The target was a DUF1858 domain-containing protein from Tissierellia.

Target sequence: MKLEKSTKIGELVEKYPEVKNFLKTLSPEYSNLDNPELFAMMKDIATLEMVAIKGGFEFDELKEKLENFINA

Starting nanobody sequence: EVQLVESGGRLVRTGGSLRLSCAASGSISSIYVVGWFRQAPGKEREVVALIEINSGSTWHADFVKGRFTISRDNAKNTVYLQMNSLKPEDTAVYYCAAYVAATDLLYWGQGTQVTVSS

Modelled complex:
């Protein structure tokens, strides 16, 4: 899939379930992905841009990391 | 600290309407998203509808689209769920939840029972 700033975290994780665990390796700020009720609330609201900000990444930096992971 | 109190749940007939209220108090300026969840007996809690507080943007689950509408009244610090065309499968305890992004905390109300009779 194409990763854009507006891509929702829920559609990414649905297509690539291992992305949830991969993100947690990048920052402790992503440990909240293990809260199922928070994830259910945010999966269709939280964009990759927001995910990048939360983890302290530039969007293009996070995009590259994600693309390398999903294409490996 | 955020406190949430749900109200409005009751018994209604199939096809009826009901409005739930979620009154927020405490550190309400820090709330990013408010949502309605529901839990039927023997099932996991599921998200029904969400509203992003600053933007007013809303989201509704597909199983309630066209029937339920989330809204808010800023003056009363209250979020509503308008439920129309109710079906027996809508029977559940409905919970209000508020997410505070700065702390990653999710606050819950006590729940309000909605029962839809055939």
């Amino acid at each position: 899939m194409k990763l854009e700033k507006s891509t929702k975290i829920g559609e990414l994780v649905e297509k690539y379930p291992e992305v949830k665990n991969f993100l947690k390796t990048l920052s402790p700020e992503y440990s909240n992905l293990d809260n199922p009720e928070l994830f259910a609330m945010m999966k269709d609201i939280a964009t990759l841009e927001m995910v990048a900000i939360k983890g302290g990444f530039e969007f293009d930096e996070l995009k590259e990391k994600l693309e390398n992971f999903i294409n490996a | 600290e955020v406190q949430l109190v749900e109200s409005g749940g009751r018994l209604v007939r199939t096809g009826g309407s009901l409005r739930l209220s979620c009154a927020a108090s405490g550190s309400i300026s820090s709330i990013y998203v408010v949502g309605w969840f529901r839990q039927a007996p023997g099932k996991e809690r599921e998200v029904v509808a969400l509203i992003e507080i600053n933007s007013g943007s809303t989201w509704h689950a597909d199983f309630v689209k066209g029937r339920f509408t989330i809204s808010r009244d800023n003056a009363k610090n209250t979020v509503y769920l308008q439920m129309n065309s109710l079906k027996p499968e809508d029977t559940a305890v409905y919970y209000c939840a508020a997410y505070v992004a700065a702390t990653d905390l999710l606050y819950w109300g006590q729940g309000t029972q909605v029962t839809v009779s055939s």

Every structure here was predicted, and every binding outcome was inferred from those predictions rather than measured.

## Variant 1: Y99T

The mutation Y99T, in the binder's CDR3, scored below the starting design. Y99 had rested against L38 and M42, two hydrophobic helix residues of the target, whereas with threonine the binder could not be placed reliably. A short, partly polar side chain probably could not cover the surface that the aromatic ring had reached. The starting design remained the template, meaning the best design so far and the basis for the next variant.

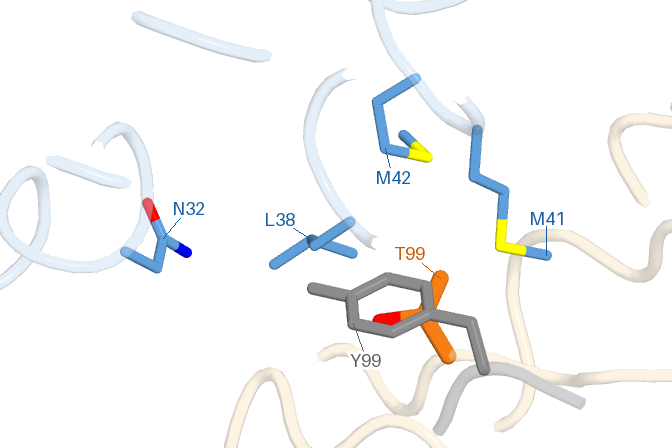
Y99T near target N32, L38, M41 and M42, with the old side chain in gray, the new one in orange and target residues in blue. Dashes in these pictures mark polar contacts in a single prediction; the text goes by what most predictions agree on, which may be fewer bonds.

## Variant 2: Y32F and A97S

Together, Y32F in CDR1 and A97S in CDR3 gave a predicted gain. Binder Y32 had packed against target M42 and M50; F32 kept both and added I45. Position 97 only grazed target M41, as either alanine or serine. Elsewhere, binder W59 lost its hydrogen bond and packing with target D44.

Removing the tyrosine hydroxyl may have suited the ring to its nonpolar neighbors, but the mutations arrived together, so neither could be credited alone. Both were carried into the new template.

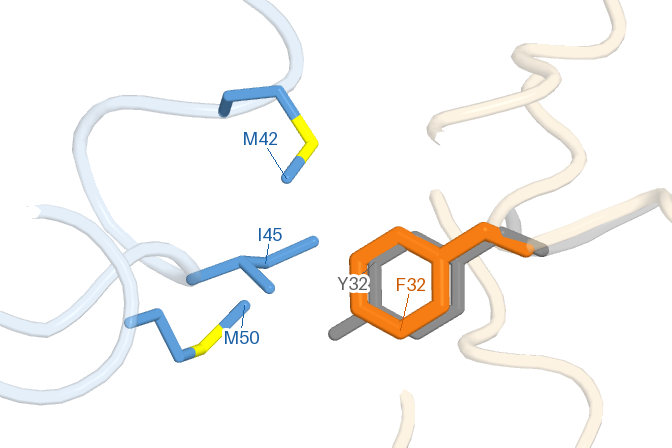
Y32F beside target M42, I45 and M50.

## Variant 3: S97V

S97V was predicted to improve binding. Where serine had hardly reached target M41, valine packed against it, plausibly because a branched hydrocarbon is a better partner for methionine than a small hydroxyl group. The surrounding contacts also shifted: binder W59 gained packing with target D44 and I45, while binder F37 lost its contact with target E37, and binder L106 its contact with target M41. The template now carried F32 and V97.

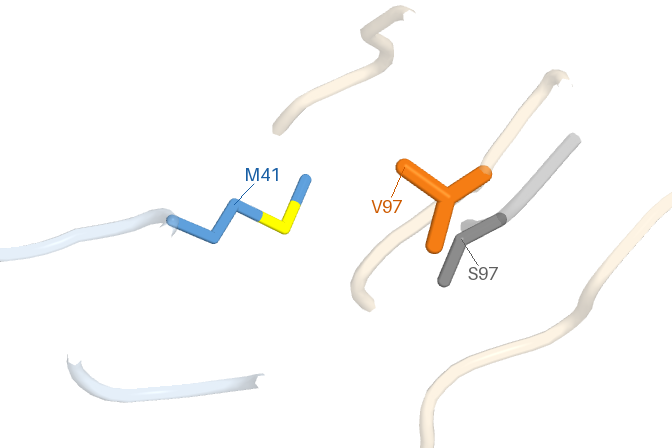
S97V next to target M41.

## Variant 4: V34W and V97Y

Combining V34W in CDR1 with V97Y in CDR3 produced a large predicted loss. Both valines had been near target M41, V34 brushing it and V97 packing against it. With two aromatic residues in their place, no dependable bound arrangement emerged. The rings may have crowded the interface or the nanobody's own interior, although their separate effects could not be told apart. Neither mutation was kept.

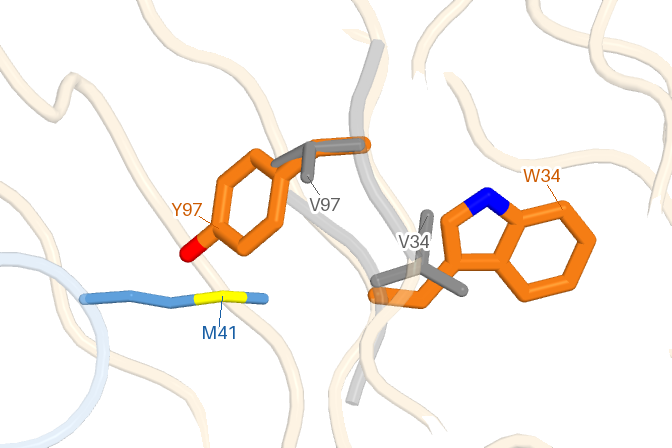
V97Y and V34W near target M41, with the variant laid onto the template's pose.

## Variant 5: V97A

With V97A, which restored the starting residue, the binder was predicted to bind worse than the template. Alanine made only marginal contact with target M41. Binder F37 and L106 regained their packing on target E37 and M41, respectively, but binder V33 lost target M42, binder W59 lost target I45, and the backbone of binder A101 lost a hydrogen bond to target K54.

Since both alanine and serine scored below valine, position 97 seemed to need enough bulk to reach the methionine, and being nonpolar was not sufficient. V97 stayed.

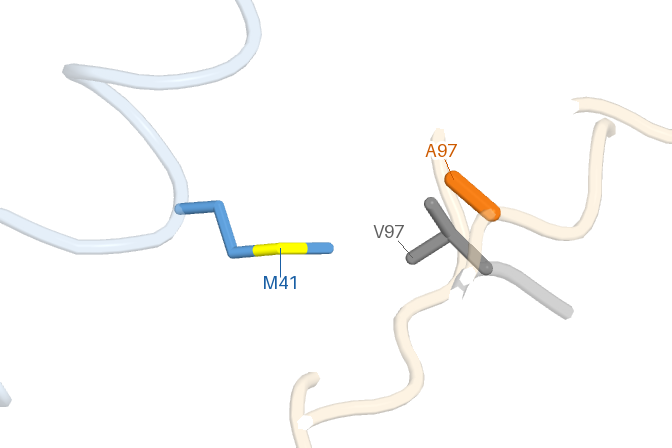
V97A alongside target M41.

## Variant 6: L106Q

The CDR3 mutation L106Q was predicted to be strongly deleterious. Leucine had lain against target E37 and L38, and the glutamine variant had no trustworthy docked position. Leucine can pack on another leucine and on the methylene groups of a glutamate, so a polar amide of similar size was probably a poor substitute on this stretch of helix. The template kept L106.

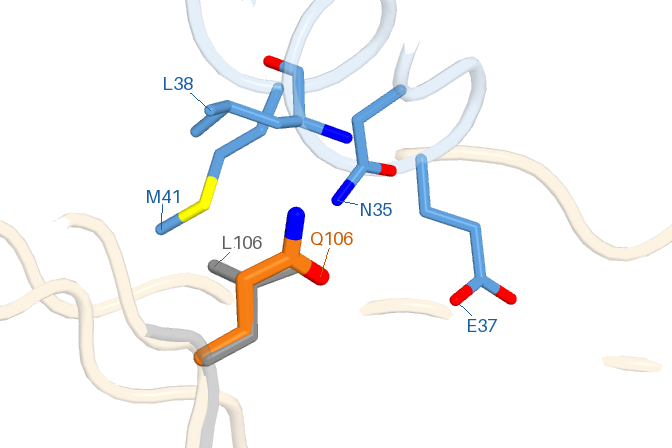
L106Q superimposed on the template's pose, with target N35, E37, L38 and M41.

## Variant 7: V97M

V97M scored far below the template. Valine's packing against target M41 gave way to a complex too uncertain to interpret. Methionine is also hydrophobic, but it is longer, more flexible and unbranched, so the likely problem was fit. Taken with serine and alanine, it suggested a narrow size window at binder position 97, and valine was retained.

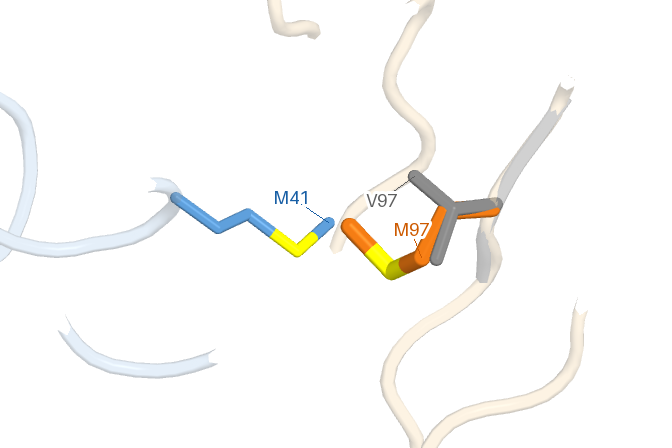
V97M and target M41, with the variant placed on the template's pose.

## Variant 8: D104G

A large predicted loss followed from D104G in CDR3. The aspartate had formed a salt bridge with target K54 and had both hydrogen-bonded to and packed against target N32, despite lying close to the like charge of target E29. With glycine, the binder's position on the target was unresolved. Removing the side chain took away the means of making those interactions and may also have loosened the loop. The template was unchanged.

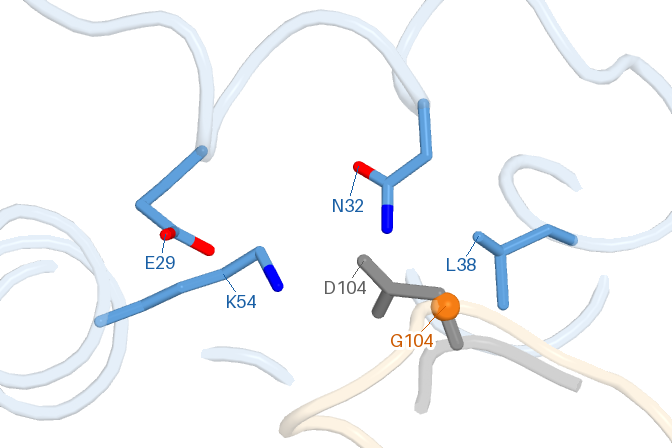
D104G among target E29, N32, L38 and K54.

## Variant 9: L106V

L106V was predicted to impair binding severely. In place of leucine's packing on target E37 and L38, valine managed only a glancing contact with L38, and binder V33 also lost its packing on target M41. Valine preserved the hydrophobic character but was a carbon shorter. Read alongside L106Q, this implied that the position needed both reach and a nonpolar tip, and leucine stayed in the template.

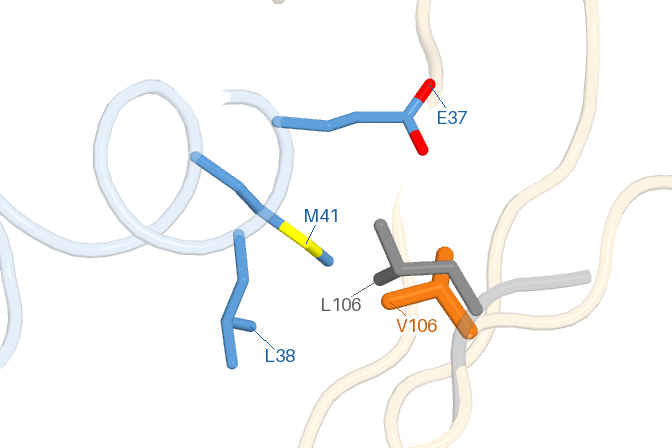
L106V near target E37, L38 and M41.

## Variant 10: D104E

The D104E variant was predicted to bind much worse. Glutamate reproduced the aspartate's interactions, including the salt bridge to target K54, the hydrogen bond and packing with target N32, and the proximity to target E29. The losses lay elsewhere: binder V33 no longer packed on target M42, and the binder's A101 backbone no longer bonded to target K54.

The contacts at position 104 thus did not explain the result. One possibility was that the extra methylene displaced the loop, preserving the local interactions at the expense of others. D104 was kept.

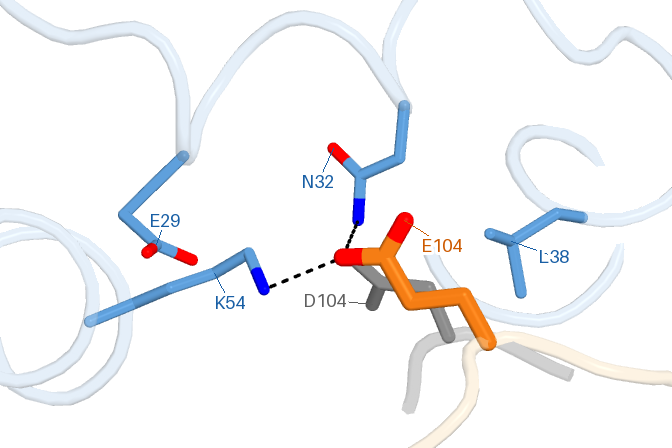
D104E with target E29, N32, L38 and K54.

## Variant 11: W59N and D104L

W59N in CDR2, paired with D104L in CDR3, scored far below the template. Binder W59 had covered target D44 and I45 in a loop, while D104 had made polar contacts with target N32 and K54. The double mutant yielded no credible binding geometry. Losing the broad ring, the negative charge or both could have been responsible, and this variant alone could not say which. Both mutations were dropped.

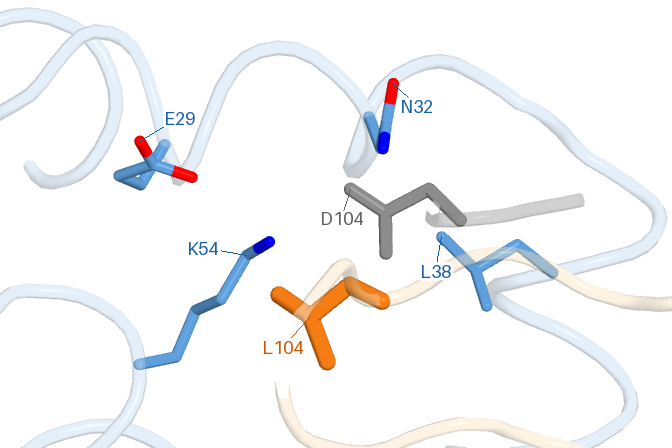
The D104L mutation of this pair, near target E29, N32, L38 and K54.

## Variant 12: D104L

On its own, D104L was predicted to be highly deleterious. Even with W59 present, the binder found no well-defined placement, so D104L was sufficient for a large loss, and the effect of W59N remained unknown. Leucine resembles aspartate in shape, but its side chain can neither pair with target K54 nor hydrogen-bond to target N32. The glycine, glutamate and leucine variants together pointed to a need for a short carboxylate, which the template retained.

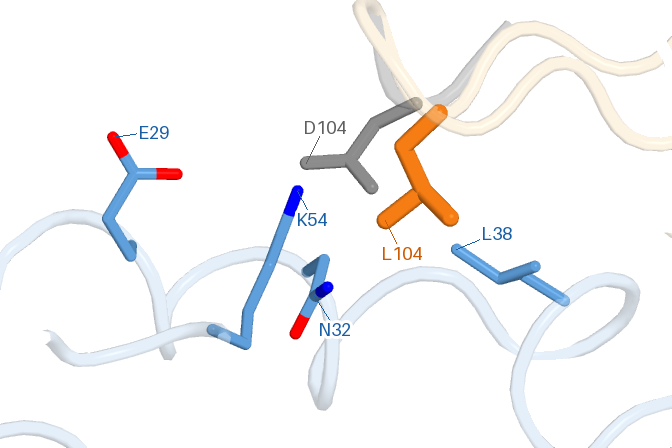
D104L overlaid on the template's pose, with target E29, N32, L38 and K54.

## Variant 13: L50G

L50G, in CDR2, brought a predicted loss. Leucine had packed against target M41 and I45, whereas glycine made no persistent contact with the target. New packing appeared in the binder's framework, between F37 and target E37 and between V47 and target A40. It apparently did not make up for the hydrophobic surface that had been removed, and L50 remained.

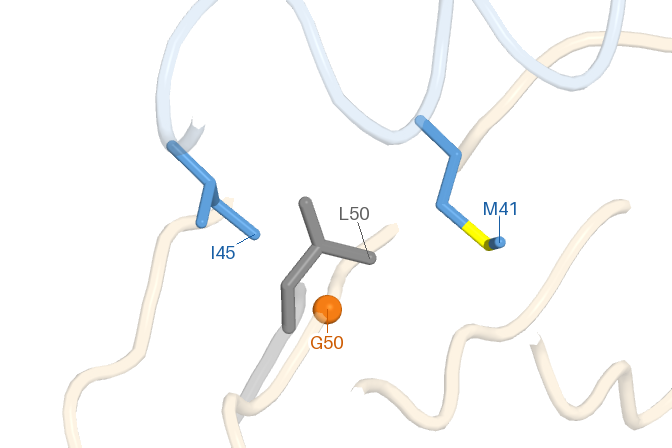
L50G beside target M41 and I45.

## Variant 14: V33W

The CDR1 mutation V33W was predicted to impair binding greatly. Valine had nestled against target M41, M42 and I45, but with tryptophan the complex could not be modelled with confidence. A small side chain already touching these residues probably left little room for an indole ring, however hydrophobic the surroundings. The template kept V33.

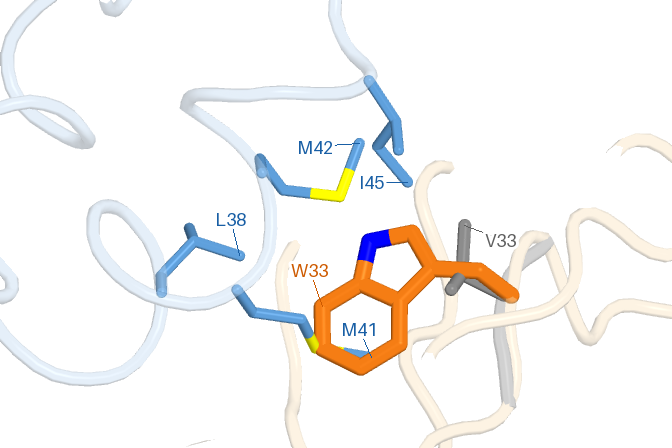
V33W laid onto the template's pose, with target L38, M41, M42 and I45.

## Variant 15: V34K

With V34K in CDR1, the design scored far below the template. Valine had only skimmed target M41, and lysine had no consistent target contact, a difference too small to explain the outcome. This position usually points into a nanobody's core, so a buried charge might have disturbed the support for CDR1. The mutation was not carried forward.

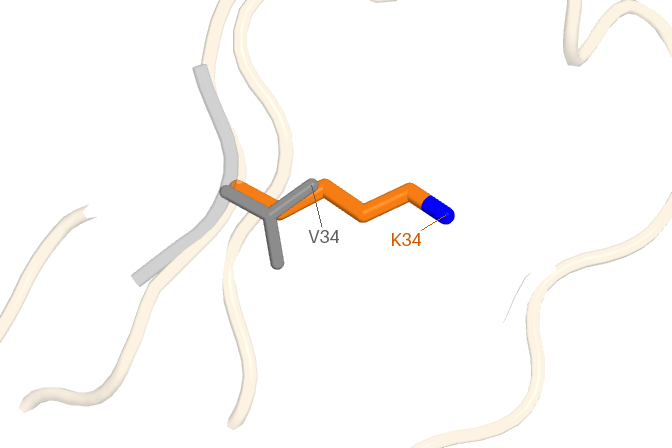
V34K, with no target residue close enough to be drawn.

## Variant 16: E52Q

E52Q, in CDR2, was predicted to be beneficial. Glutamate had made no lasting contact with the target, while glutamine lightly touched target I45 and M50. Such faint contacts offered only a partial explanation. A neutral amide is generally less costly to shield from water than a carboxylate, which may have helped beside these hydrophobic residues. Q52 joined F32 and V97 in the template.

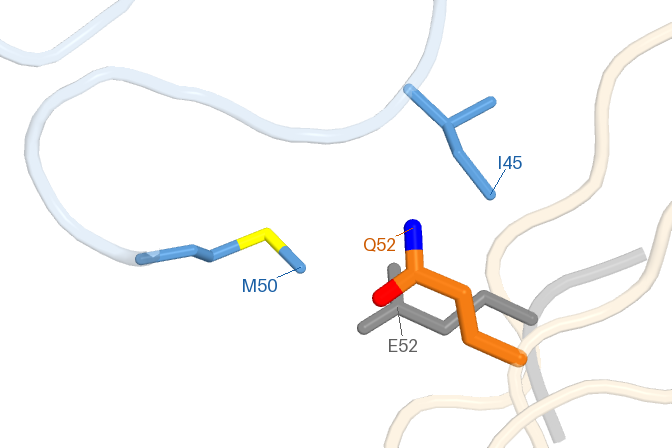
E52Q near target I45 and M50.

## Variant 17: W59I and V97Q

The variant carrying W59I in CDR2 and V97Q in CDR3 was predicted to bind far worse. In the template, W59 had packed on target D44 and I45, and V97 on target M41; after the mutations, the binding mode was uncertain. Isoleucine offered less surface than tryptophan, and glutamine was longer and more polar than valine. The result fitted the earlier sensitivity of position 97, but neither mutation was tried alone, so the loss could not be assigned. The template stood.

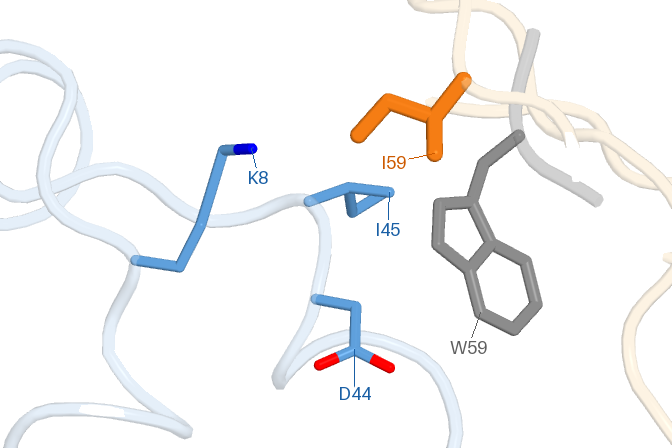
W59I with target K8, D44 and I45.

## The final design and the target's preferences

The best design overall was variant 16, which differed from the start by Y32F, E52Q and A97V. It scored far above the starting design, and its interface was predicted with moderate confidence.

Final sequence: EVQLVESGGRLVRTGGSLRLSCAASGSISSIFVVGWFRQAPGKEREVVALIQINSGSTWHADFVKGRFTISRDNAKNTVYLQMNSLKPEDTAVYYCVAYVAATDLLYWGQGTQVTVSS

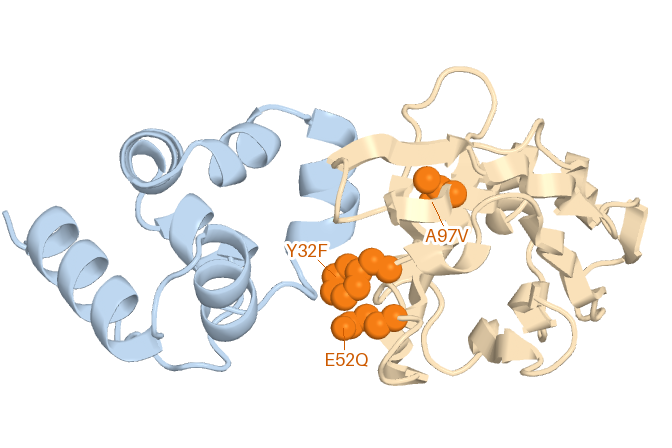
The whole final complex, with the target in pale blue, the binder in pale orange and the side chains that differ from the start as orange spheres.

The predictions favored a closely fitted hydrophobic surface over target L38, M41, M42 and I45. On the binder, that meant compact valines at 33 and 97, leucines at 50 and 106, and an aromatic tyrosine at 99. Other rings surrounded them in the final model: F32 on target M50, F37 on target M41, W59 on target D44 and I45, and W108 on target E37, although their individual contributions were not isolated.

Among polar residues, the predictions favored aspartate at binder position 104, facing target N32 and K54, and neutral glutamine over glutamate at 52. The final model also held a hydrogen bond from the binder's A101 backbone to target K54, and a salt bridge from binder R45 to target E37.

The changes to avoid, as predicted, were a bulky ring at binder position 33, lysine at 34, side chains smaller or longer than valine at 97, shortening at 50, 99 or 106, a polar amide at 106, and altering the charge or length of D104. Overall, the modelled target favored nonpolar side chains of just the length needed to reach its methionine-rich patch, with a short acidic side chain beside its K54.